Target, a DUF1508 domain-containing protein from Micromonosporaceae: MRYQFHRTRGGQVIWRLVGLNNRILGVSPGSFAGVQAAAEAVQNVRDRASAGSVAVARDATRRWRWSIVDAEFGVLAVASHGYELRITCEAAVQRFMESATSAVIDETLGRRGRFWRPTAE

Starting antibody Fv, with each chain numbered sequentially: VH: EVQLVESGGGLVQPGGSLRLSCAASGFTIDNDFMNWVRQAPGKGLEWVGQIDTLPYDYTTHYAESVKGRFTISRDDSKNSLYLQMNSLKTEDTAVYYCARYPVFTPVWELYWGQGTTVTVSS VL: DIVMTQTPLSLSVTPGQPASISCKSSQSLLDDVGDNWLNWVLQKPGQSPQRLIYEASKRDSGVPDRFSGSGSGTDFTLKISRVEAEDVGVYYCMQNSYGFTFGQGTKLEIK

The two are predicted to dock like this:
């Protein structure tokens, strides 16, 4: 489980929480000016997401999306995609919350993302 | 004060094109799904489409009645939402509203502007 | 696309008498965990709309208990057990299961 940073076309940064099978468990609600700002936001997620308020709603395609909201910092994290069933969406946010505190921060930005080859395979 | 201000409406011939704009103030749209909604004269409100946020690659969704003809875009740095309307038909005549969809807050709130009028007639 | 149909579109009621408004959705608003994504909203003259009922039957904070919502799936009802003068306005049903769709509105007037 790791937080990964990804540069957008506009030069801003988003974060993603990635599972062991490279599945995206959740993403930043918006974007950040750089890796430092994104890393600070991830620290708030690690500290507060497991106790956040969960909201679920359908999007325009009737797919369920979740968000985690903190009373002080606002929206901490959102679903990576829409779910066909609400129960699956609710299970997904619980999985995110269970992993959020213990996941490590991978600050390697500017490489070809998580596909950059490790030195020892 | 939360405000949404639509502009760019007007009279256009069938088959023509028009671009609508929506400027937001009092909040930033970058964390919100944004919507276009329309109301034909004497009819109810009709959802037109939605655009997702940057983490979802600004993916768009459309009602079947407009799919392939309308394109939604956003510019978060200008706090603005856009609707490009092509191949306009007389049934597209309506007041068009931009609207905030509260997917990312536990408190449901509905905001929309005053609307901009599009008339499609020969 | 979800069409919301309200009946009646206009209602004139003697104070103290009951009122009932029907709302029909072209598609089910019931989710897979048993919640209905149907709201009732009142817009009093010269005021912003206010939510009365959410999830088909749950009263918002501060809403008098003379307002009750019922129904599930495609058919929903708002009831006012005893209409008061302050209840004048336009009542909308609204779904939030798939975008936002409003009924035509029901204008409530006092006789």
């Amino acid at each position: 489980m790791r937080y990964q940073f990804h540069r957008t076309r506009g030069g801003q940064v988003i974060w993603r929480l990635v599972g062991l099978n490279n599945r995206i468990l959740g993403v930043s609600p918006g974007s950040f000016a750089g890796v430092q700002a994104a890393a600070e936001a991830v620290q708030n997620v690690r500290d507060r997401a497991s106790a956040g308020s969960v909201a679920v709603a359908r999007d325009a395609t009737r797919r369920w999306r979740w968000s985690i909201v903190d009373a002080e910092f606002g929206v901490l994290a959102v679903a990576s995609h829409g779910y066909e069933l609400r129960i699956t969406c609710e299970a997904a946010v619980q999985r995110f919350m269970e992993s959020a505190t213990s996941a490590v921060i991978d600050e390697t930005l500017g490489r070809r993302g998580r596909f950059w080859r490790p030195t020892a395979e | 004060e939360v405000q949404l201000v639509e502009s760019g409406g007007g009279l256009v011939q069938p088959g023509g094109s028009l671009r609508l704009s929506c400027a937001a103030s009092g909040f930033t749209i970058d964390n919100d799904f944004m919507n276009w909604v329309r109301q034909a004269p004497g009819k109810g409100l009709e959802w037109v489409g939605q655009i997702d946020t940057l983490p979802y690659d600004y993916t768009t969704h459309y009602a079947e009645s407009v799919k392939g003809r309308f394109t939604i875009s956003r510019d978060d740095s200008k706090n603005s939402l856009y609707l490009q309307m092509n191949s306009l038909k007389t049934e597209d005549t309506a007041v068009y509203y931009c609207a905030r969809y509260p997917v990312f807050t536990p408190v449901w709130e509905l905001y929309w502007g005053q609307g901009t009028t599009v008339t499609v007639s020969s | 696309d979800i069409v919301m149909t309200q009946t009646p579109l206009s209602l004139s009621v003697t104070p103290g008498q009951p009122a009932s408004i029907s709302c029909k959705s072209s598609q089910s608003l019931l989710d897979d965990v048993g919640d209905n994504w149907l709201n009732w909203v009142l817009q009093k003259p010269g005021q912003s709309p206010q939510r009365l009922i959410y999830e088909a039957s749950k009263r918002d904070s501060g809403v008098p208990d003379r307002f009750s919502g019922s129904g599930s799936g495609t058919d929903f009802t708002l009831k006012i057990s005893r209409v008061e003068a302050e209840d004048v306005g336009v009542y909308y049903c609204m779904q939030n299961s798939y975008g936002f769709t409003f009924g035509q509105g029901t204008k409530l007037e006092i006789k």

All structures and outcomes here are computed predictions, untested by experiment.

## Round 1: CDR-H2

What does heavy-chain P55T do to the starting design?

Result: Predicted binding is essentially unchanged, and the starting design remains the current lead. Proline rests against target loop residues P29 and G30. Threonine instead touches target V27 and hydrogen-bonds to the S28 backbone, apparently an even trade.

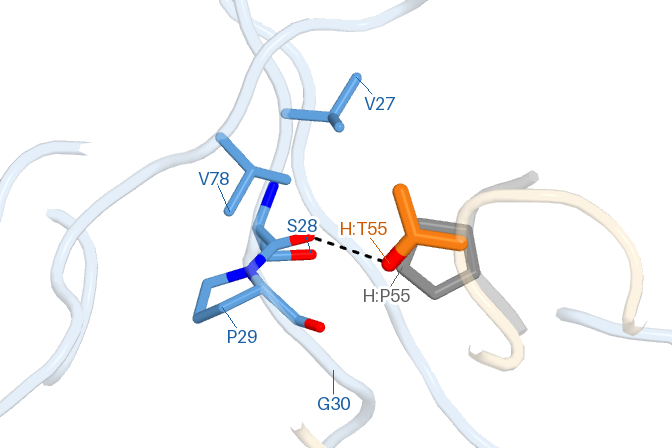
Heavy-chain P55T, with the old side chain gray, the new one orange and target residues, including V27 to G30, blue. Each close-up shows one of several predicted models, with close polar atoms joined by dashes; the text goes by what most predictions agree on, which may be fewer bonds.

## Round 2: CDR-H2

How does heavy-chain P55I compare?

Result: The modelled interface improves, and I55 is carried forward. Isoleucine leaves target P29 and G30 for the strand residues I14 and V27, a hydrophobic pair that probably suits it better than the smaller, polar threonine. Elsewhere, heavy-chain P106 gains contact with target A55, while heavy-chain F33 loses target D59.

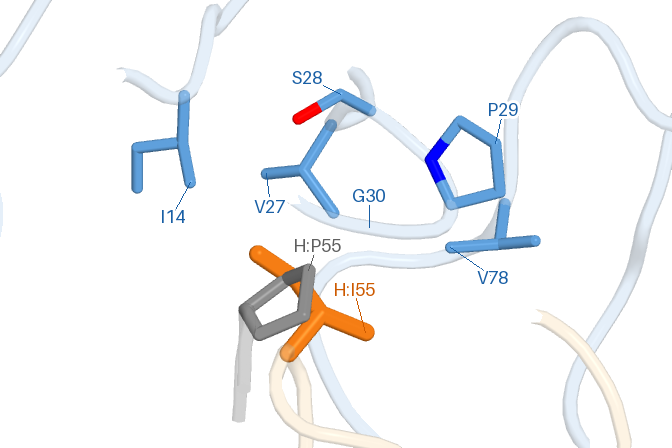
Heavy-chain P55I beside target I14, V27, P29 and G30.

## Round 3: CDR-H2 and CDR-L1

What follows from combining heavy-chain Y56Q with light-chain D32I/V33D?

Result: Predicted binding is greatly reduced, and none of the mutations is kept. In the current lead, heavy-chain Y56 lies against target R65 and hydrogen-bonds to the A79 backbone. Light-chain D32 bonds to the backbone of target R86 and I87, and light-chain V33 packs against both. The variant cannot be placed reliably, and no single mutation can be blamed from this round alone.

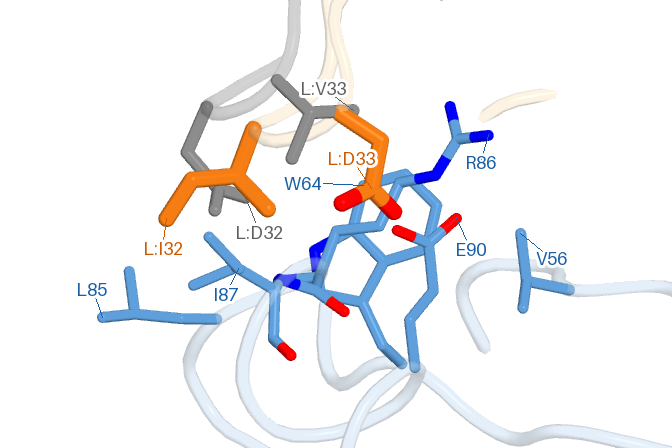
Light-chain D32I/V33D, overlaid on the earlier design's pose, near target L85, R86, I87 and E90.

## Round 4: CDR-H2, CDR-H3 and CDR-L1

How does heavy-chain I55L/T105S fare alongside light-chain D35V?

Result: The modelled interface deteriorates sharply, so the current lead stands. The mutations alter heavy-chain I55, which sits on target I14 and V27, and remove the salt bridge from light-chain D35 to target R86. Heavy-chain T105 only grazes the target, making the other two likelier causes, but there is no dependable pose to check.

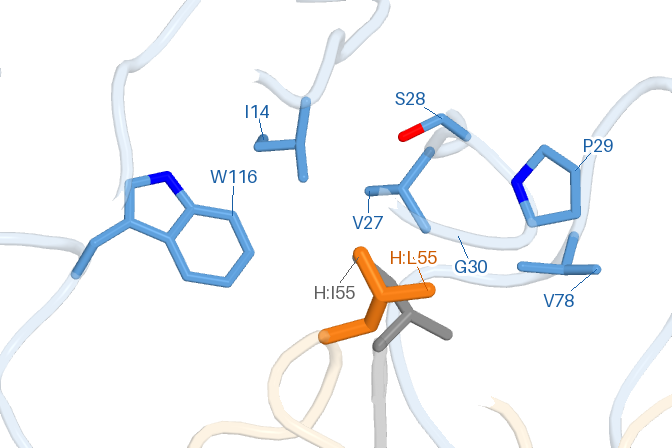
Heavy-chain I55L with target I14, V27, P29 and W116.

## Round 5: CDR-H2

Does heavy-chain L54V change the prediction?

Result: Predicted binding stays about level, and L54 is retained. Leucine just brushes target S31, whereas valine contacts T8 and G30. The hydrogen bond from light-chain Q27 to target R62 also disappears, so these changes either cancel or matter little.

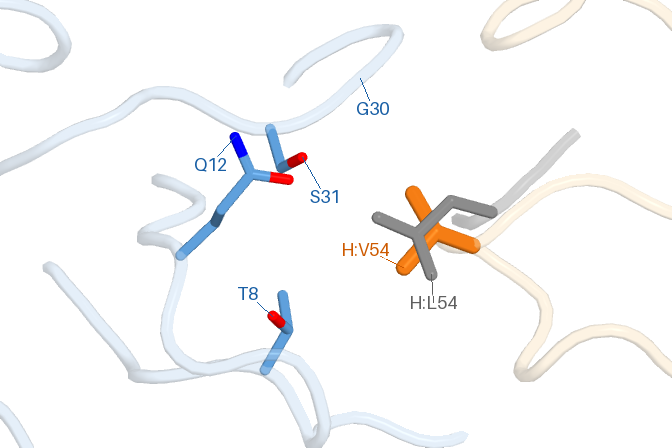
Heavy-chain L54V near target T8, G30 and S31.

## Round 6: CDR-L1

What does light-chain D32I do by itself?

Result: It greatly reduces predicted binding and is dropped. Aspartate contacts target L85 and R86 and hydrogen-bonds to the backbone of R86 and I87, where a helix begins. Exposed backbone NH groups at a helix start suit a carboxylate, and isoleucine's side chain cannot accept their bonds. That may be why no reliable pose emerges. This mutation alone could account for round 3.

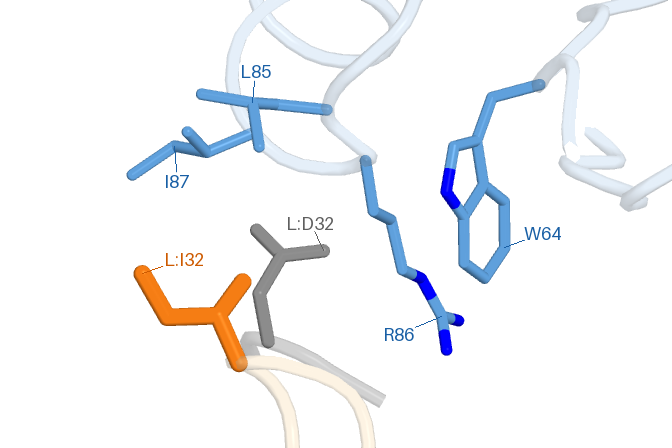
Light-chain D32I beside target L85, R86 and I87.

## Round 7: CDR-H2

What is the effect of heavy-chain I55L alone?

Result: The modelled interface deteriorates, and I55 stays. Leucine touches target P29 in place of I14 and V27. It matches isoleucine in size but branches farther from the backbone, suggesting that shape matters here as well as hydrophobicity. Light-chain Q27 also loses its bond to target R62, a loss tolerated in round 5.

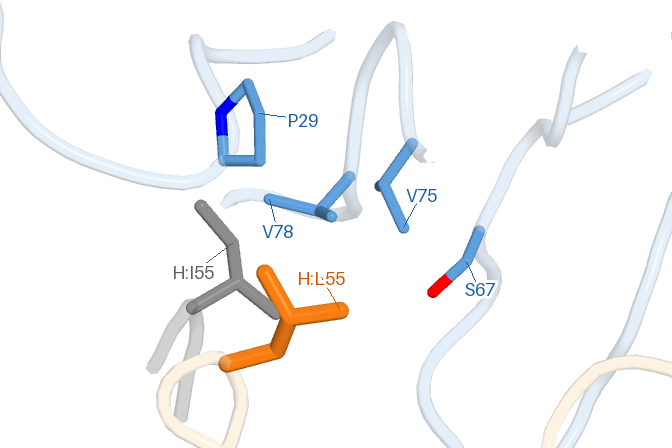
Heavy-chain I55L, with the old binder overlaid on the new pose, near target P29, V75 and V78.

## Round 8: CDR-L1

How does the design respond to light-chain D31W?

Result: Predicted binding falls steeply, so D31 is kept. The aspartate lies against target W64 and forms a salt bridge with R86. Tryptophan removes the charge and adds considerable bulk. Either could be responsible, and the variant's placement is too uncertain to tell.

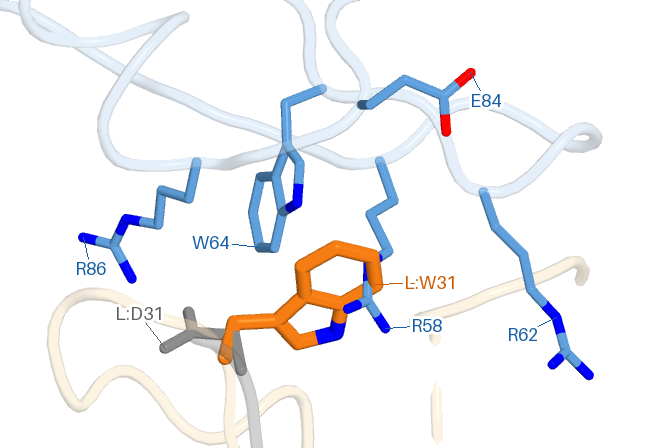
Light-chain D31W, overlaid on the earlier design's pose, near target R58, W64 and R86.

## Round 9: CDR-H2

What happens with heavy-chain D52E?

Result: Predicted binding is improved, and E52 joins the current lead. D52 pairs with target R65 in the starting design but has no consistent contact once I55 is present. Glutamate, longer by one methylene, makes that salt bridge. The extra reach seems to outweigh its closeness to the like charge of target D59.

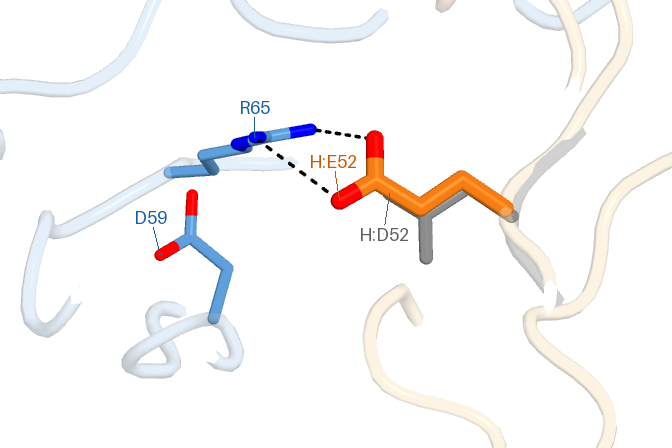
Heavy-chain D52E with target D59 and R65.

## Round 10: The heavy-chain CDRs

Where does heavy-chain N31D/E52L/T105S stand against the current lead?

Result: Predicted binding is reduced, and the set is discarded. Heavy-chain L52 touches target D59 but cannot pair with R65. Heavy-chain D31 only skims target P29, where asparagine packed, and heavy-chain S105 remains peripheral. New contacts from heavy-chain F33, W47 and Q50 around target D59 and A60 do not compensate. The lost salt bridge is a plausible cause, though it is not isolated.

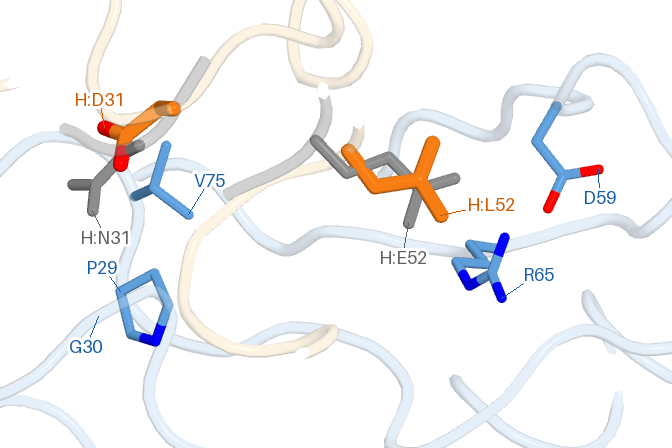
Heavy-chain N31D/E52L near target P29, D59 and R65.

## Round 11: CDR-L3

What comes of light-chain G99W?

Result: The modelled interface deteriorates, leaving the current lead in place. Glycine scarcely reaches target D59 and A60, while tryptophan packs against A60. However, heavy-chain I55, D57 and P106 lose contact with target W116, P118 and V69 respectively, so the large ring may shift how the antibody sits.

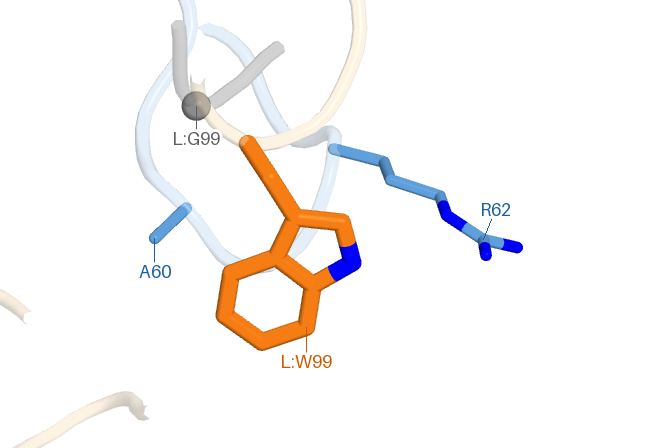
Light-chain G99W beside target A60 and R62.

## Round 12: CDR-H2

How does heavy-chain I55L behave with E52 present?

Result: Predicted binding is greatly reduced, and I55 is again retained. Isoleucine now contacts target I14, V27, P29 and W116, whereas the leucine variant has no trustworthy pose. Together with round 7, this suggests that the patch favors isoleucine's branching close to the backbone.

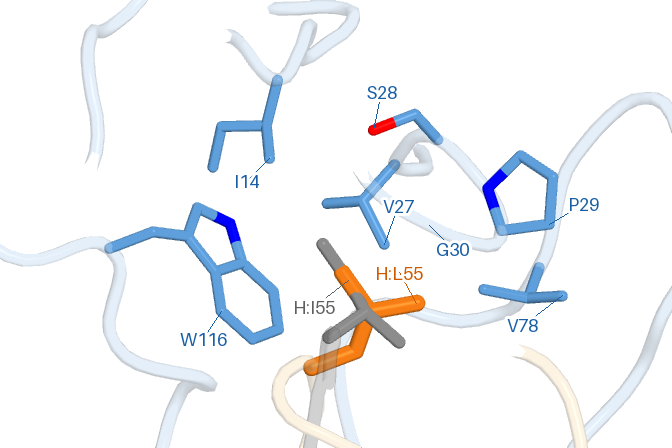
Heavy-chain I55L among target I14, V27, P29 and W116.

## Round 13: CDR-H2

Does heavy-chain L54F make a difference?

Result: The modelled interface is about as good as before, and L54 stays. Phenylalanine keeps leucine's contact with target S31 and adds T8 and G30. As with valine, touching more of these small or polar residues brings no clear benefit, perhaps because they offer little hydrophobic surface.

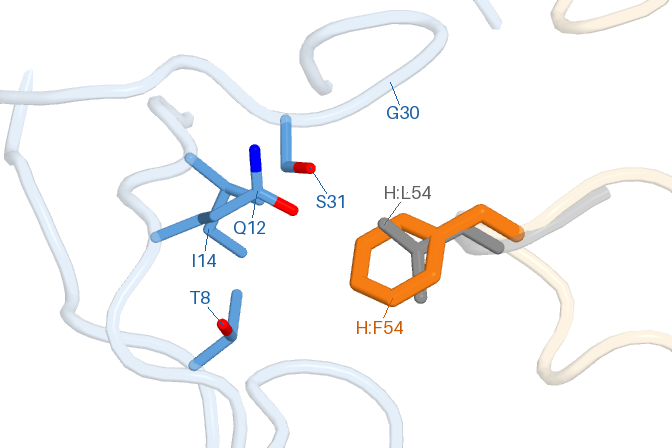
Heavy-chain L54F near target T8, G30 and S31.

## Round 14: CDR-H2, CDR-H3 and CDR-L1

What does heavy-chain E52Q/F104Y do together with light-chain W37Y?

Result: The modelled interface deteriorates severely, and nothing is carried forward. Neutral heavy-chain Q52 loses the salt bridge to target R65. Heavy-chain Y104 still covers target S67, V75 and V78, but its backbone no longer bonds to S67. Light-chain Y37 keeps target W64 and adds a hydrogen bond to R86. Losing the charge at heavy-chain 52 fits round 10, although either new hydroxyl might also contribute.

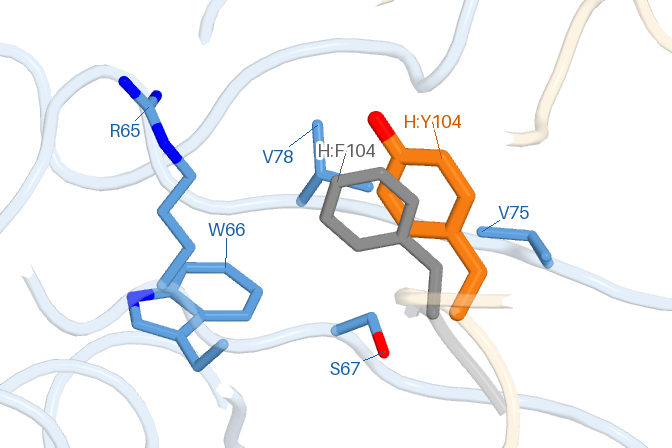
Heavy-chain F104Y with target S67, V75 and V78.

## Round 15: CDR-H3 and CDR-L3

How does heavy-chain W108Q fare with light-chain S97L/G99H?

Result: Predicted binding is improved, and all three mutations enter the current lead. Heavy-chain Q108 reaches target A57, whereas tryptophan had no stable contact. Light-chain S97 hydrogen-bonded to target R58; leucine does so through its backbone and also packs against R58 and W64. Light-chain H99 settles on target A60, as does heavy-chain W47. The added packing appears to outweigh the loss of heavy-chain F104's bond to target S67 and heavy-chain P106's contact with target V69, but no one mutation can take the credit.

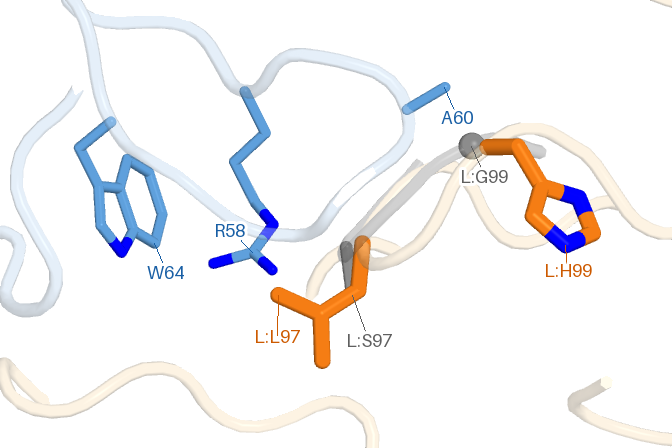
Light-chain S97L/G99H beside target R58, A60 and W64.

## Round 16: CDR-L3

What is the effect of light-chain L97K?

Result: Predicted binding drops sharply, so L97 is kept. Lysine preserves the packing and backbone bond with target R58 but loses W64, and light-chain Y98 loses target A60. A positive charge beside arginine, replacing hydrophobic contact with tryptophan, is a likely explanation.

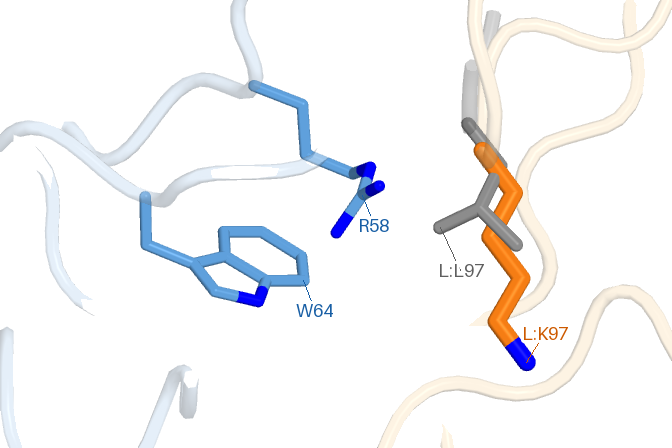
Light-chain L97K with target R58 and W64.

## Round 17: CDR-L1

What happens with light-chain D32E?

Result: The modelled interface deteriorates greatly, and D32 stays. Glutamate touches target L85, R86 and I87 and still bonds to the R86 backbone, but the bond to the I87 backbone is gone. Heavy-chain W47 also loses target A60. Taken with round 6, this suggests that the helix start needs an acceptor held at aspartate's length.

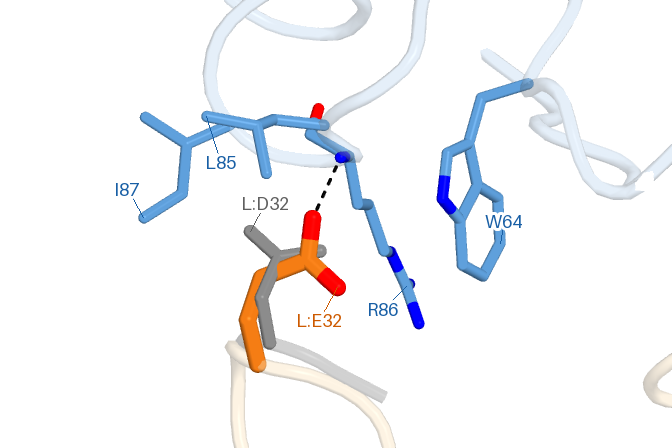
Light-chain D32E beside target L85, R86 and I87.

## What the predictions favor

The best design carries heavy-chain D52E/P55I/W108Q and light-chain S97L/G99H, and its predicted binding is greatly improved over the start.

Its sequence: VH: EVQLVESGGGLVQPGGSLRLSCAASGFTIDNDFMNWVRQAPGKGLEWVGQIETLIYDYTTHYAESVKGRFTISRDDSKNSLYLQMNSLKTEDTAVYYCARYPVFTPVQELYWGQGTTVTVSS VL: DIVMTQTPLSLSVTPGQPASISCKSSQSLLDDVGDNWLNWVLQKPGQSPQRLIYEASKRDSGVPDRFSGSGSGTDFTLKISRVEAEDVGVYYCMQNLYHFTFGQGTKLEIK

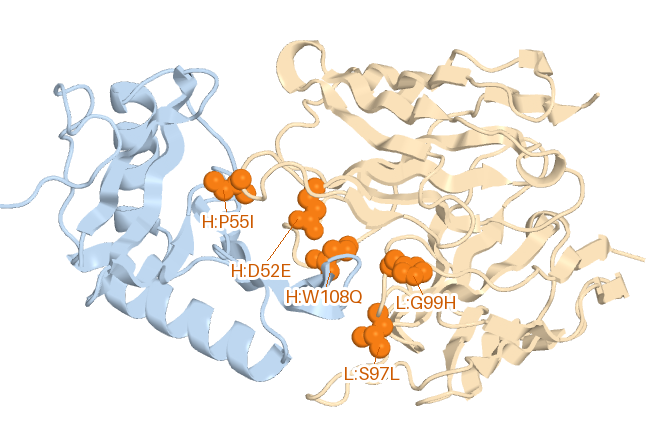
The whole final complex, with the target pale blue, the binder pale orange and side chains that differ from the start as orange spheres.

Around target R86 and I87, the predictions favor an acidic CDR-L1. Light-chain D32 bonds to the helix backbone, while light-chain D31 and D35 pair with target R86. Avoid isoleucine or glutamate at light-chain 32 and tryptophan at 31; D35 is never tested alone.

On the heavy chain, they favor glutamate at 52 to reach target R65, and isoleucine at 55 against target I14 and V27. Leucine at 55 is consistently unfavorable, and neutral residues at 52 fare poorly in the combinations tried. Heavy-chain 54 accepts leucine, valine or phenylalanine about equally. The aromatic heavy-chain residues Y56 and F104 cover target R65 and the S67, V75 and V78 patch respectively, though their separate importance is unresolved.

Along target A57 to W64, the models favor light-chain L97 and H99 with heavy-chain Q108, as a set. Keep light-chain 97 uncharged beside target R58 and W64, avoiding lysine in particular, and avoid tryptophan at light-chain 99. Throughout, side-chain length, shape and charge appear to matter more to predicted binding than simply touching more of the target.